Student: The target is an archaeal OB domain-containing protein, and the binder is an antibody Fv, numbered sequentially along each chain.

Target: MRQSKSTHRAKKTQAYRQKVSELVADSPVHRIELVLLRVYPRRMVYSDQYVGPVAAACGRDETGIVGVVLWNEQIEKVKVGDVLRIESGWCRSRNGELVVSTGKNGTMQILHR

Starting design: VH: QVQLVQSGAEVKKPGSSVKVSCKASGGSISSNLISWVRQAPGQGLEWMGWILPKRGITNYAQKFQGRVIITADESSNTAYMELNSLKSEDTAVYYCAKSALDEGIFGIVKEDVGMDIWGQGTMVTVSS VL: DIVLTQTPLSLPVSLGDQASISCRSSQSMLDSILDSYFHWYLQKPGQSPKLLIYKVSNRASGVPDRFSGSGSGTDFTLKISRVEAEDLGVYFCSQDDTNYRSTFGAGTKLELK

A model of the two together, with the target as the first chain:
């Protein structure tokens, strides 16, 4: 029971995903899974930290809707309706709305199309 | 507070070139878009192009492509605009302007939004 | 290329009047909830332009709250709730494309009756 619960907790922690309702601004996002609802037209960014295309998007889970930022090649990989997983990402607040992205060190993968 | 001071007025003949300087003080311009905007007498504003000094990336208005060269020297904190093959219709006041930085829609990088600091302008007169 | 159409081109006022200036873009830069890179500038006689409003509705530093901007899509408006003598001059709207290439309206001269 304890070993089984510890193993379940370890496996559940590794497989645990945050819900949109649990997101906190200016905090890491360890794992979130979202259905991509919309991808907006890309815009170029010209900064000393990044030069390249960026696109805003909307994603949802059963608890809510959140903004998603797609960088560079991520934009071309996704389609509306995809289930995306973002790991080691970041959550920020902009104009009172939450946004998640991979940031510089996170990953994104398409789970389902 | 950043201030932009431009080189003095110039009188030029058609077919010649002009190079206007824009020296910044009170802060670096390396991480901002620096734009050049001109205003012919009694007319509105016309954007010519920008440079991102730190990356050396430029973008020019199509009307000026091939005639304008925008450069920057980070060590002197100075941007330059050179306009070649001058015509009488190039008679104008030439402004440099620094873009403001704001938190971008994406929340991770700052983005240039508007031109918040302007130089005093440089009158360039082209007459035969 | 974006074309910005300002109306009116001349706006005679008395001090204390409310003033309203319109700017219409030939294109919507965004078909989405993304920010419009739409700005307002004031050029007082003999001076360089000064940023008043950036990104539709944000007042630049030191701009009094009697100035307000609004709009979306292709239609944008600058309002001055009570015109003061220092507000006289030429107002320009501006819009940046996705590569920060700027376009200016022709200007609206705010002048005393």
């Amino acid at each position: 029971m304890r070993q089984s619960k510890s193993t379940h907790r370890a496996k559940k922690t590794q497989a645990y995903r945050q819900k949109v309702s649990e997101l906190v601004a200016d905090s890491p996002v360890h794992r979130i899974e979202l259905v991509l609802l919309r991808v907006y037209p890309r815009r170029m960014v010209y900064s000393d930290q990044y030069v390249g295309p960026v696109a805003a998007a909307c994603g949802r889970d059963e608890t809510g809707i959140v903004g998603v930022v797609l960088w560079n090649e991520q934009i071309e990989k996704v389609k509306v309706g995809d289930v995306l997983r973002i790991e080691s990402g970041w959550c920020r607040s902009r104009n009172g709305e939450l946004v998640v992205s991979t940031g510089k060190n996170g990953t994104m993968q398409i789970l389902h199309r | 507070q950043v201030q932009l001071v431009q080189s003095g007025a110039e009188v030029k003949k058609p077919g010649s070139s002009v190079k206007v300087s824009c020296k910044a003080s009170g802060g670096s311009i390396s991480s901002n878009l620096i734009s050049w905007v001109r205003q012919a007498p009694g007319q509105g504003l016309e954007w010519m192009g920008w440079i991102l000094p730190k990356r050396g990336i430029t973008n020019y208005a199509q009307k000026f492509q091939g005639r304008v060269i925008i450069t920057a020297d980070e060590s002197s904190n100075t941007a330059y605009m050179e306009l070649n093959s001058l015509k009488s219709e190039d008679t104008a006041v030439y402004y440099c302007a620094k873009s403001a930085l704001d938190e971008g829609i994406f929340g991770i990088v700052k983005e240039d939004v508007g031109m918040d600091i302007w130089g005093q302008g440089t009158m360039v007169t082209v007459s035969s | 290329d974006i074309v910005l159409t300002q109306t009116p081109l001349s706006l005679p006022v008395s001090l204390g009047d409310q003033a309203s200036i319109s700017c219409r873009s030939s294109q919507s830069m965004l078909d989405s909830i993304l920010d419009s890179y739409f700005h307002w500038y004031l050029q007082k006689p003999g001076q360089s332009p000064k940023l008043l409003i950036y990104k539709v509705s944000n007042r630049a530093s030191g701009v009094p709250d009697r100035f307000s901007g609004s709009g979306s899509g292709t239609d944008f408006t600058l309002k001055i709730s009570r015109v003061e003598a220092e507000d006289l001059g030429v107002y320009f709207c501006s819009q940046d494309d996705t590569n920060y290439r700027s376009t200016f309206g022709a200007g609206t001269k705010l002048e005393l009756k």

How does it sit?

Tutor: It has no reliable placement on the target. All structures and binding effects here are predictions and may be mistaken.

Student: What happens with heavy-chain G to D at position 104 and G to A at position 107?

Tutor: The candidate ranks worse. Replacing glycines could restrict CDR-H3, but neither version docks convincingly, so contacts offer no explanation.

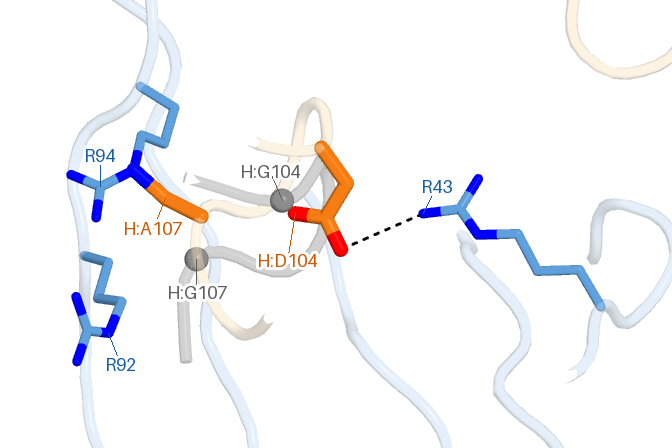
Heavy-chain G104D and G107A with target R43, R92 and R94; old side chains are gray, new ones orange and target residues blue. Only one of the repeated predictions is pictured each time, with dashes for its possible hydrogen bonds; the text follows the consensus of the predictions, so the two can differ.

Student: And heavy-chain I to L at position 57, with light-chain D to S at position 35?

Tutor: Predicted affinity decreases. One swap reshapes a CDR-H2 hydrophobe and the other removes a CDR-L1 charge, but the placement stays uncertain.

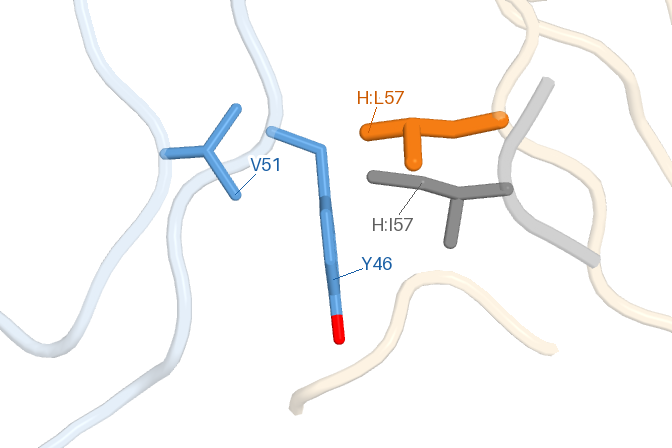
Heavy-chain I57L with target Y46 and V51.

Student: Light-chain T to E at position 98?

Tutor: It ranks about level. Adding an acid to CDR-L3 leaves the binding mode unresolved.

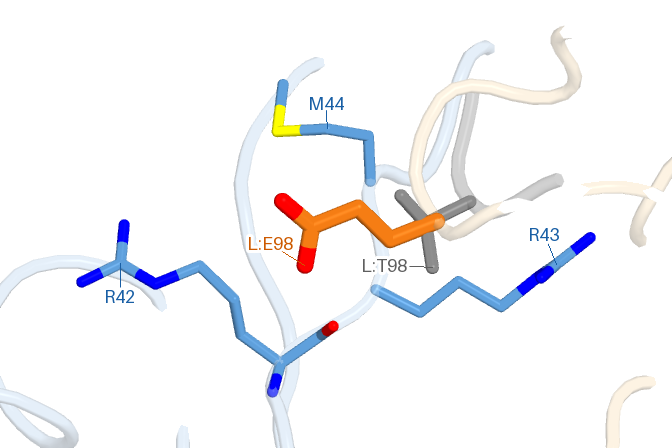
Light-chain T98E with target R42, R43 and M44.

Student: Heavy-chain G to K at position 107, plus light-chain L to V at position 30?

Tutor: This ranks worse, with no dependable contacts. Both candidates replacing G107 lose ground, though each includes another swap.

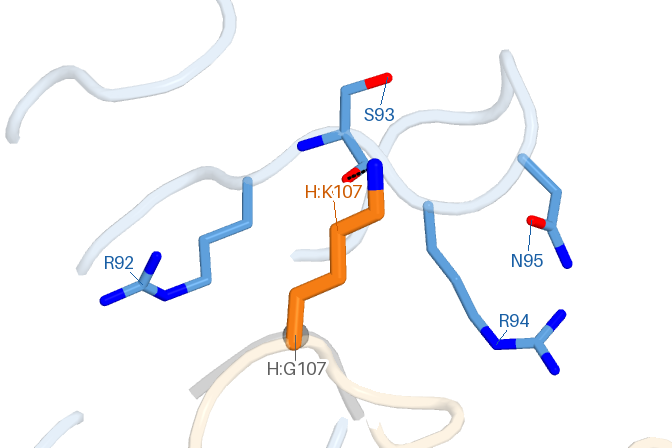
Heavy-chain G107K with target R92, S93, R94 and N95.

Student: What about heavy-chain I to K at position 57 alone?

Tutor: Predicted affinity decreases. The position may prefer a hydrophobe to a charge, but there is no trustworthy structure to confirm that.

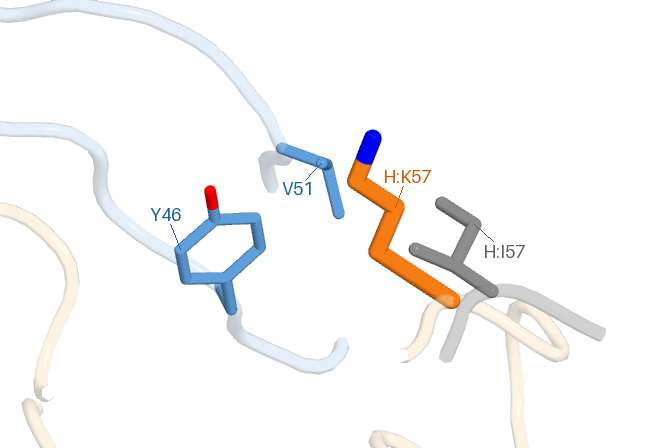
Heavy-chain I57K with target Y46 and V51.

Student: Heavy-chain I to M at position 57, with G to L at position 104?

Tutor: The ranking hardly moves. Both new side chains are hydrophobic, and neither finds a definite partner.

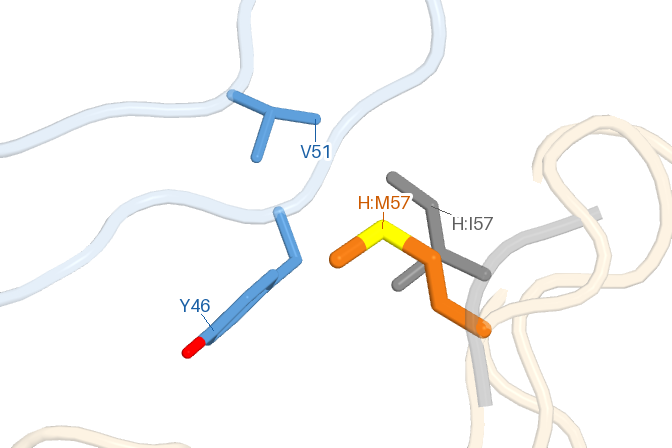
Heavy-chain I57M with target Y46 and V51.

Student: Light-chain D to Q at position 31 and S to L at position 32?

Tutor: The pair ranks worse. CDR-L1 loses a charge and gains bulk, with the docking still unsettled. The starting design remains the incumbent.

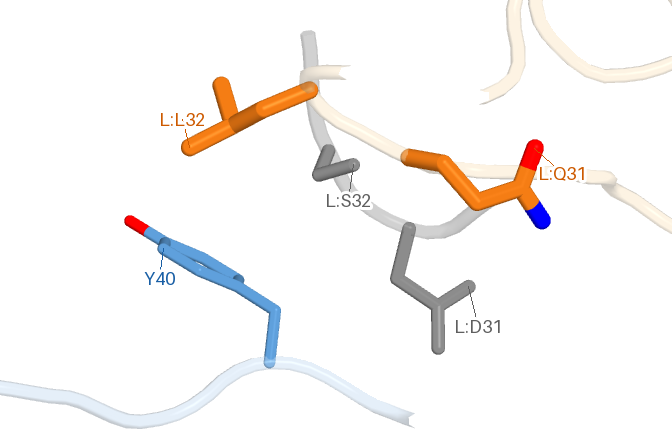
Light-chain D31Q and S32L with target Y40, the old binder overlaid on the new pose.

Student: Heavy-chain L to F at position 52?

Tutor: Predicted affinity increases greatly, and this becomes the incumbent. A credible pose appears, with F52 in CDR-H2 resting against the target's Y46, on a strand, and S47, in the adjoining loop. A flat aromatic ring probably fits against that tyrosine better than branched leucine does. The gain belongs to this swap alone.

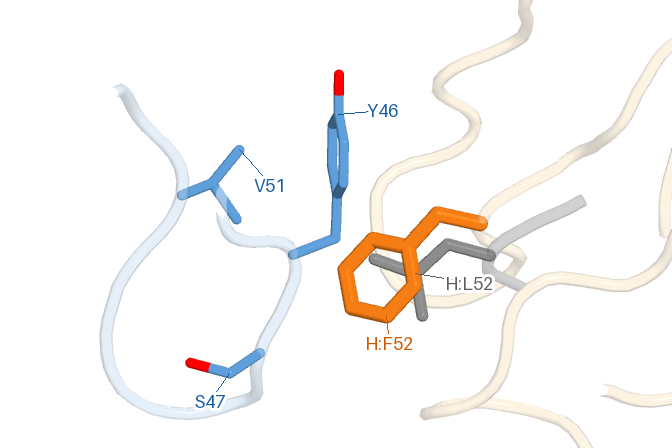
Heavy-chain L52F with target Y46, S47 and V51.

Student: From there, heavy-chain F to W at position 52 and F to I at position 106?

Tutor: It ranks far worse, and the pose becomes unreliable. In the incumbent, F52 meets target Y46 and S47, while F106 in CDR-H3 covers target V54, A56 and V69. Tryptophan may be too large for the first site, or isoleucine may cover the second hydrophobic patch poorly. Either could be responsible.

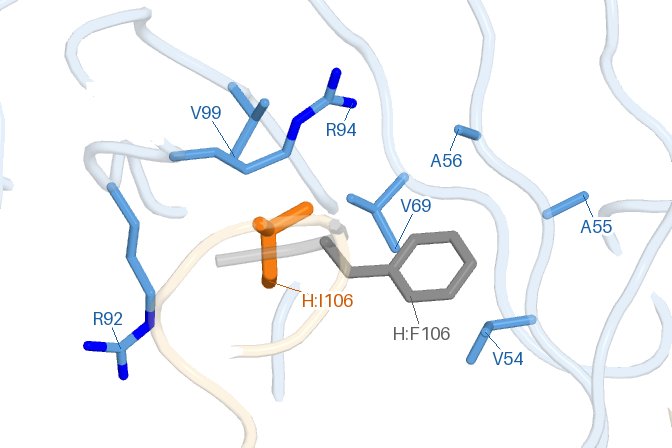
Heavy-chain F106I with target V54, A55, A56, V69, R92, R94 and V99, the variant overlaid on the earlier pose.

Student: Heavy-chain F to Y at position 106, with light-chain I to Y at position 33?

Tutor: This ranks better, and both swaps carry forward. Heavy-chain Y106 keeps target A56 and V69 and trades V54 for V99, so a ring still lies across the nonpolar strand surface. Light-chain position 33 has no persistent target contact before or after. That makes Y106 the more visible explanation, but its share is not isolated.

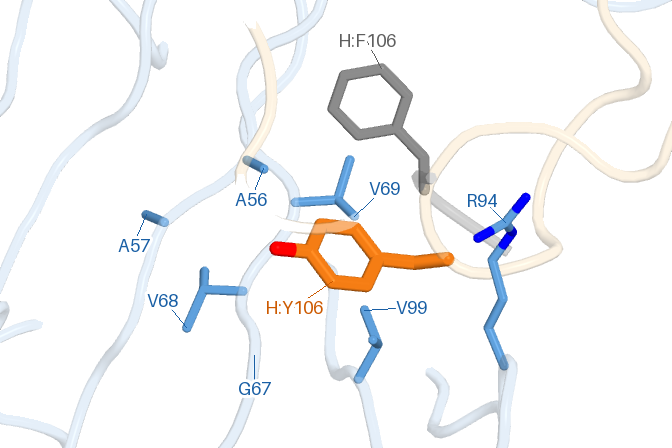
Heavy-chain F106Y with target A56, V69, V99 and nearby residues.

Student: Heavy-chain K to L at position 110, with light-chain T to E at position 98?

Tutor: Predicted affinity decreases sharply, and no dependable pose survives. In the incumbent, heavy-chain K110 only grazes target V45 and S47. Light-chain T98 lies against target R43 and forms a backbone-to-backbone hydrogen bond with M44. Glutamate might seem suited to an arginine neighbor, and these contacts do not explain so large a drop.

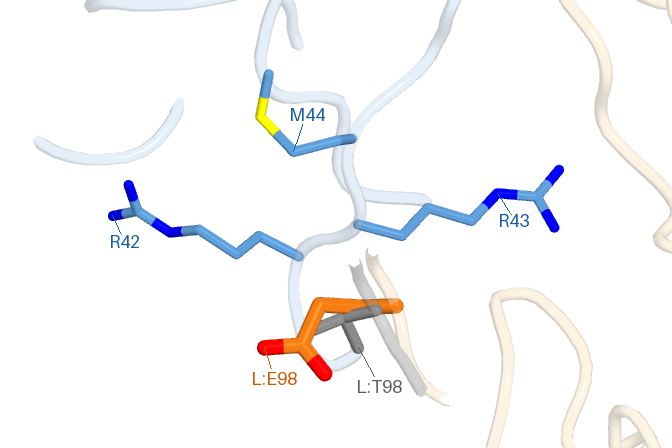
Light-chain T98E with target R42, R43 and M44.

Student: And heavy-chain D to Q at position 112, also with light-chain T to E at position 98?

Tutor: Predicted affinity is essentially unchanged, so the incumbent stays. Heavy-chain D112 only brushes target Y46, whereas the longer, neutral Q112 hydrogen-bonds to its backbone. Light-chain E98 keeps threonine's contacts with R43 and M44, so glutamate can fit there. Elsewhere, heavy-chain K54 gains contact with target D48, while light-chain N99 loses its hydrogen bond to Y46. The gains and loss may cancel.

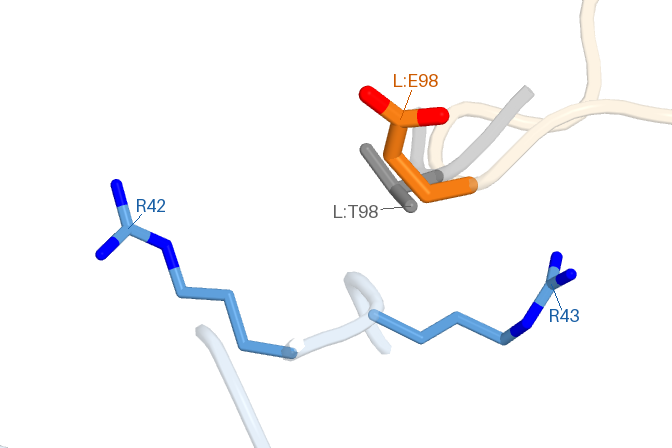
Light-chain T98E with target R42 and R43.

Student: Heavy-chain D to A at position 116, with light-chain Y to I at position 33?

Tutor: The candidate ranks worse, although the restored light-chain I33 touches target A56, which Y33 does not. Heavy-chain position 116 has no lasting target contact in either form. Either D116 or Y33 might support loop shape, but that is conjecture. An added contact does not guarantee a better design.

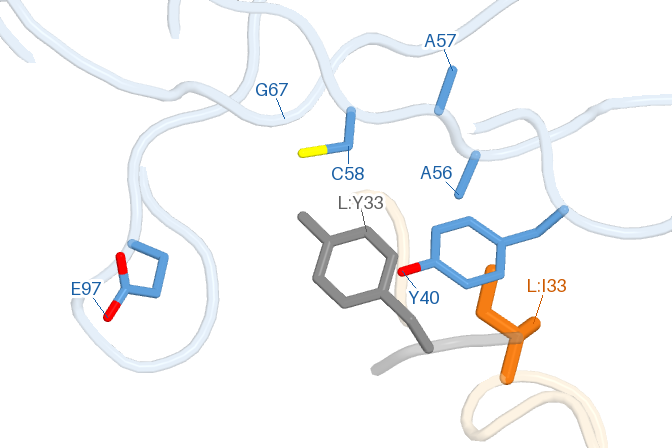
Light-chain Y33I with target A56 and nearby residues, including Y40 and E97.

Student: Heavy-chain K to L at position 110 together with D to Q at position 112?

Tutor: Predicted affinity increases, giving a new incumbent. L110 stays peripheral, adding a light touch on target Y46 to those on V45 and S47. Q112 again bonds to the Y46 backbone. Heavy-chain K54 gains contact with target D48, and heavy-chain E103 forms a salt bridge with target R92.

Both swaps fare better together than either does with light-chain E98. Keeping T98 may matter, or removing the two opposite charges together may suit CDR-H3. Neither swap earns the credit alone.

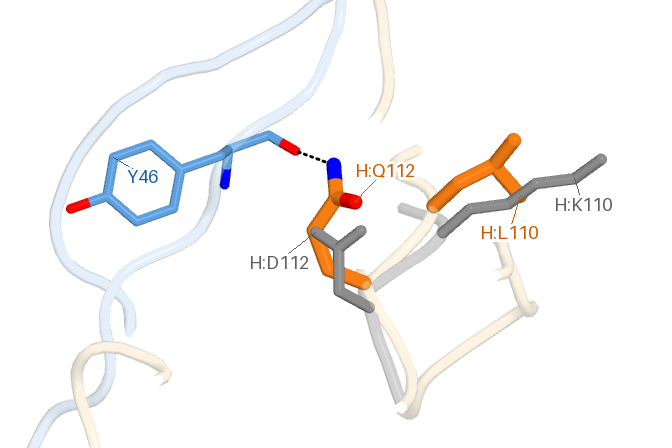
Heavy-chain K110L and D112Q with target Y46.

Student: Light-chain D to Y at position 31?

Tutor: It ranks about the same and is not kept. D31 skims target Y40 and P41, while Y31 lies against R43. Light-chain Y37 and T98 already meet that arginine, so another ring may add little.

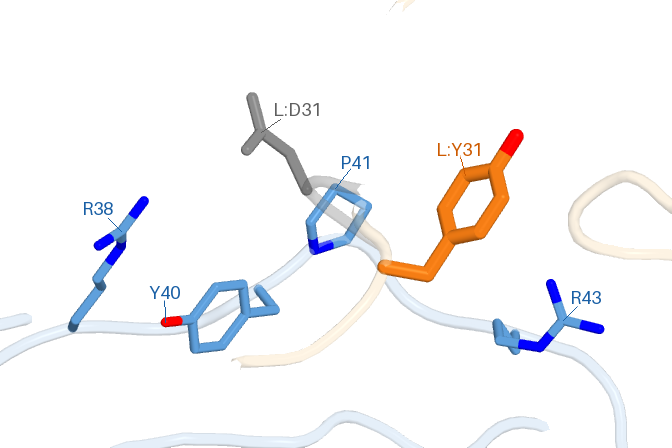
Light-chain D31Y with target R38, Y40, P41 and R43.

Student: Which design comes out best overall?

Tutor: The one with heavy-chain F52, Y106, L110 and Q112 and light-chain Y33. It ranks far better than the start, with moderate confidence in its modelled interface.

Best design: VH: QVQLVQSGAEVKKPGSSVKVSCKASGGSISSNLISWVRQAPGQGLEWMGWIFPKRGITNYAQKFQGRVIITADESSNTAYMELNSLKSEDTAVYYCAKSALDEGIYGIVLEQVGMDIWGQGTMVTVSS VL: DIVLTQTPLSLPVSLGDQASISCRSSQSMLDSYLDSYFHWYLQKPGQSPKLLIYKVSNRASGVPDRFSGSGSGTDFTLKISRVEAEDLGVYFCSQDDTNYRSTFGAGTKLELK

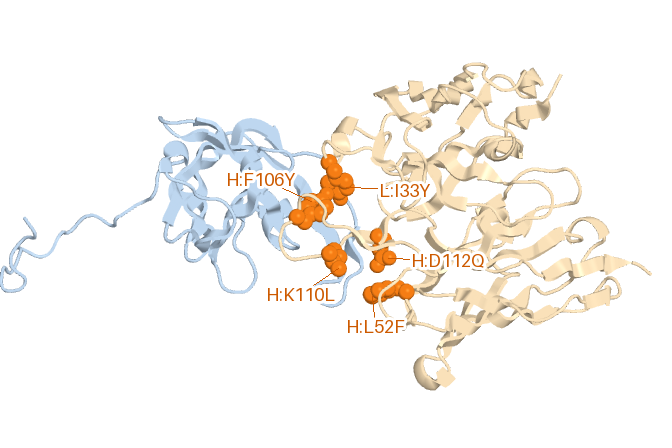
The final complex, with the target pale blue, the binder pale orange and side chains differing from the start as orange spheres.

Student: So what does this target want from a binder?

Tutor: The predictions favor surrounding target Y46 with aromatic and hydrophobic side chains: heavy-chain L33, W50, F52 and I57, and light-chain Y100. Phenylalanine at 52 has the clearest support. Heavy-chain Q112 and light-chain N99 add hydrogen bonds to that tyrosine through neutral amides.

They also favor a ring at heavy-chain 106, which in the best design covers target V54, V69 and W71, with heavy-chain V109 against V45 and W71. Complementary charges pair heavy-chain K54 with target D48 and heavy-chain E103 with target R92. Backbone hydrogen bonds link heavy-chain G107 to R92, and light-chain D97 and T98 to R43 and M44.

The predictions discourage lysine at heavy-chain 57. Less certainly, since the swaps come in pairs, they argue against heavy-chain W52 with I106, replacing heavy-chain G107, and combining heavy-chain L110 with light-chain E98.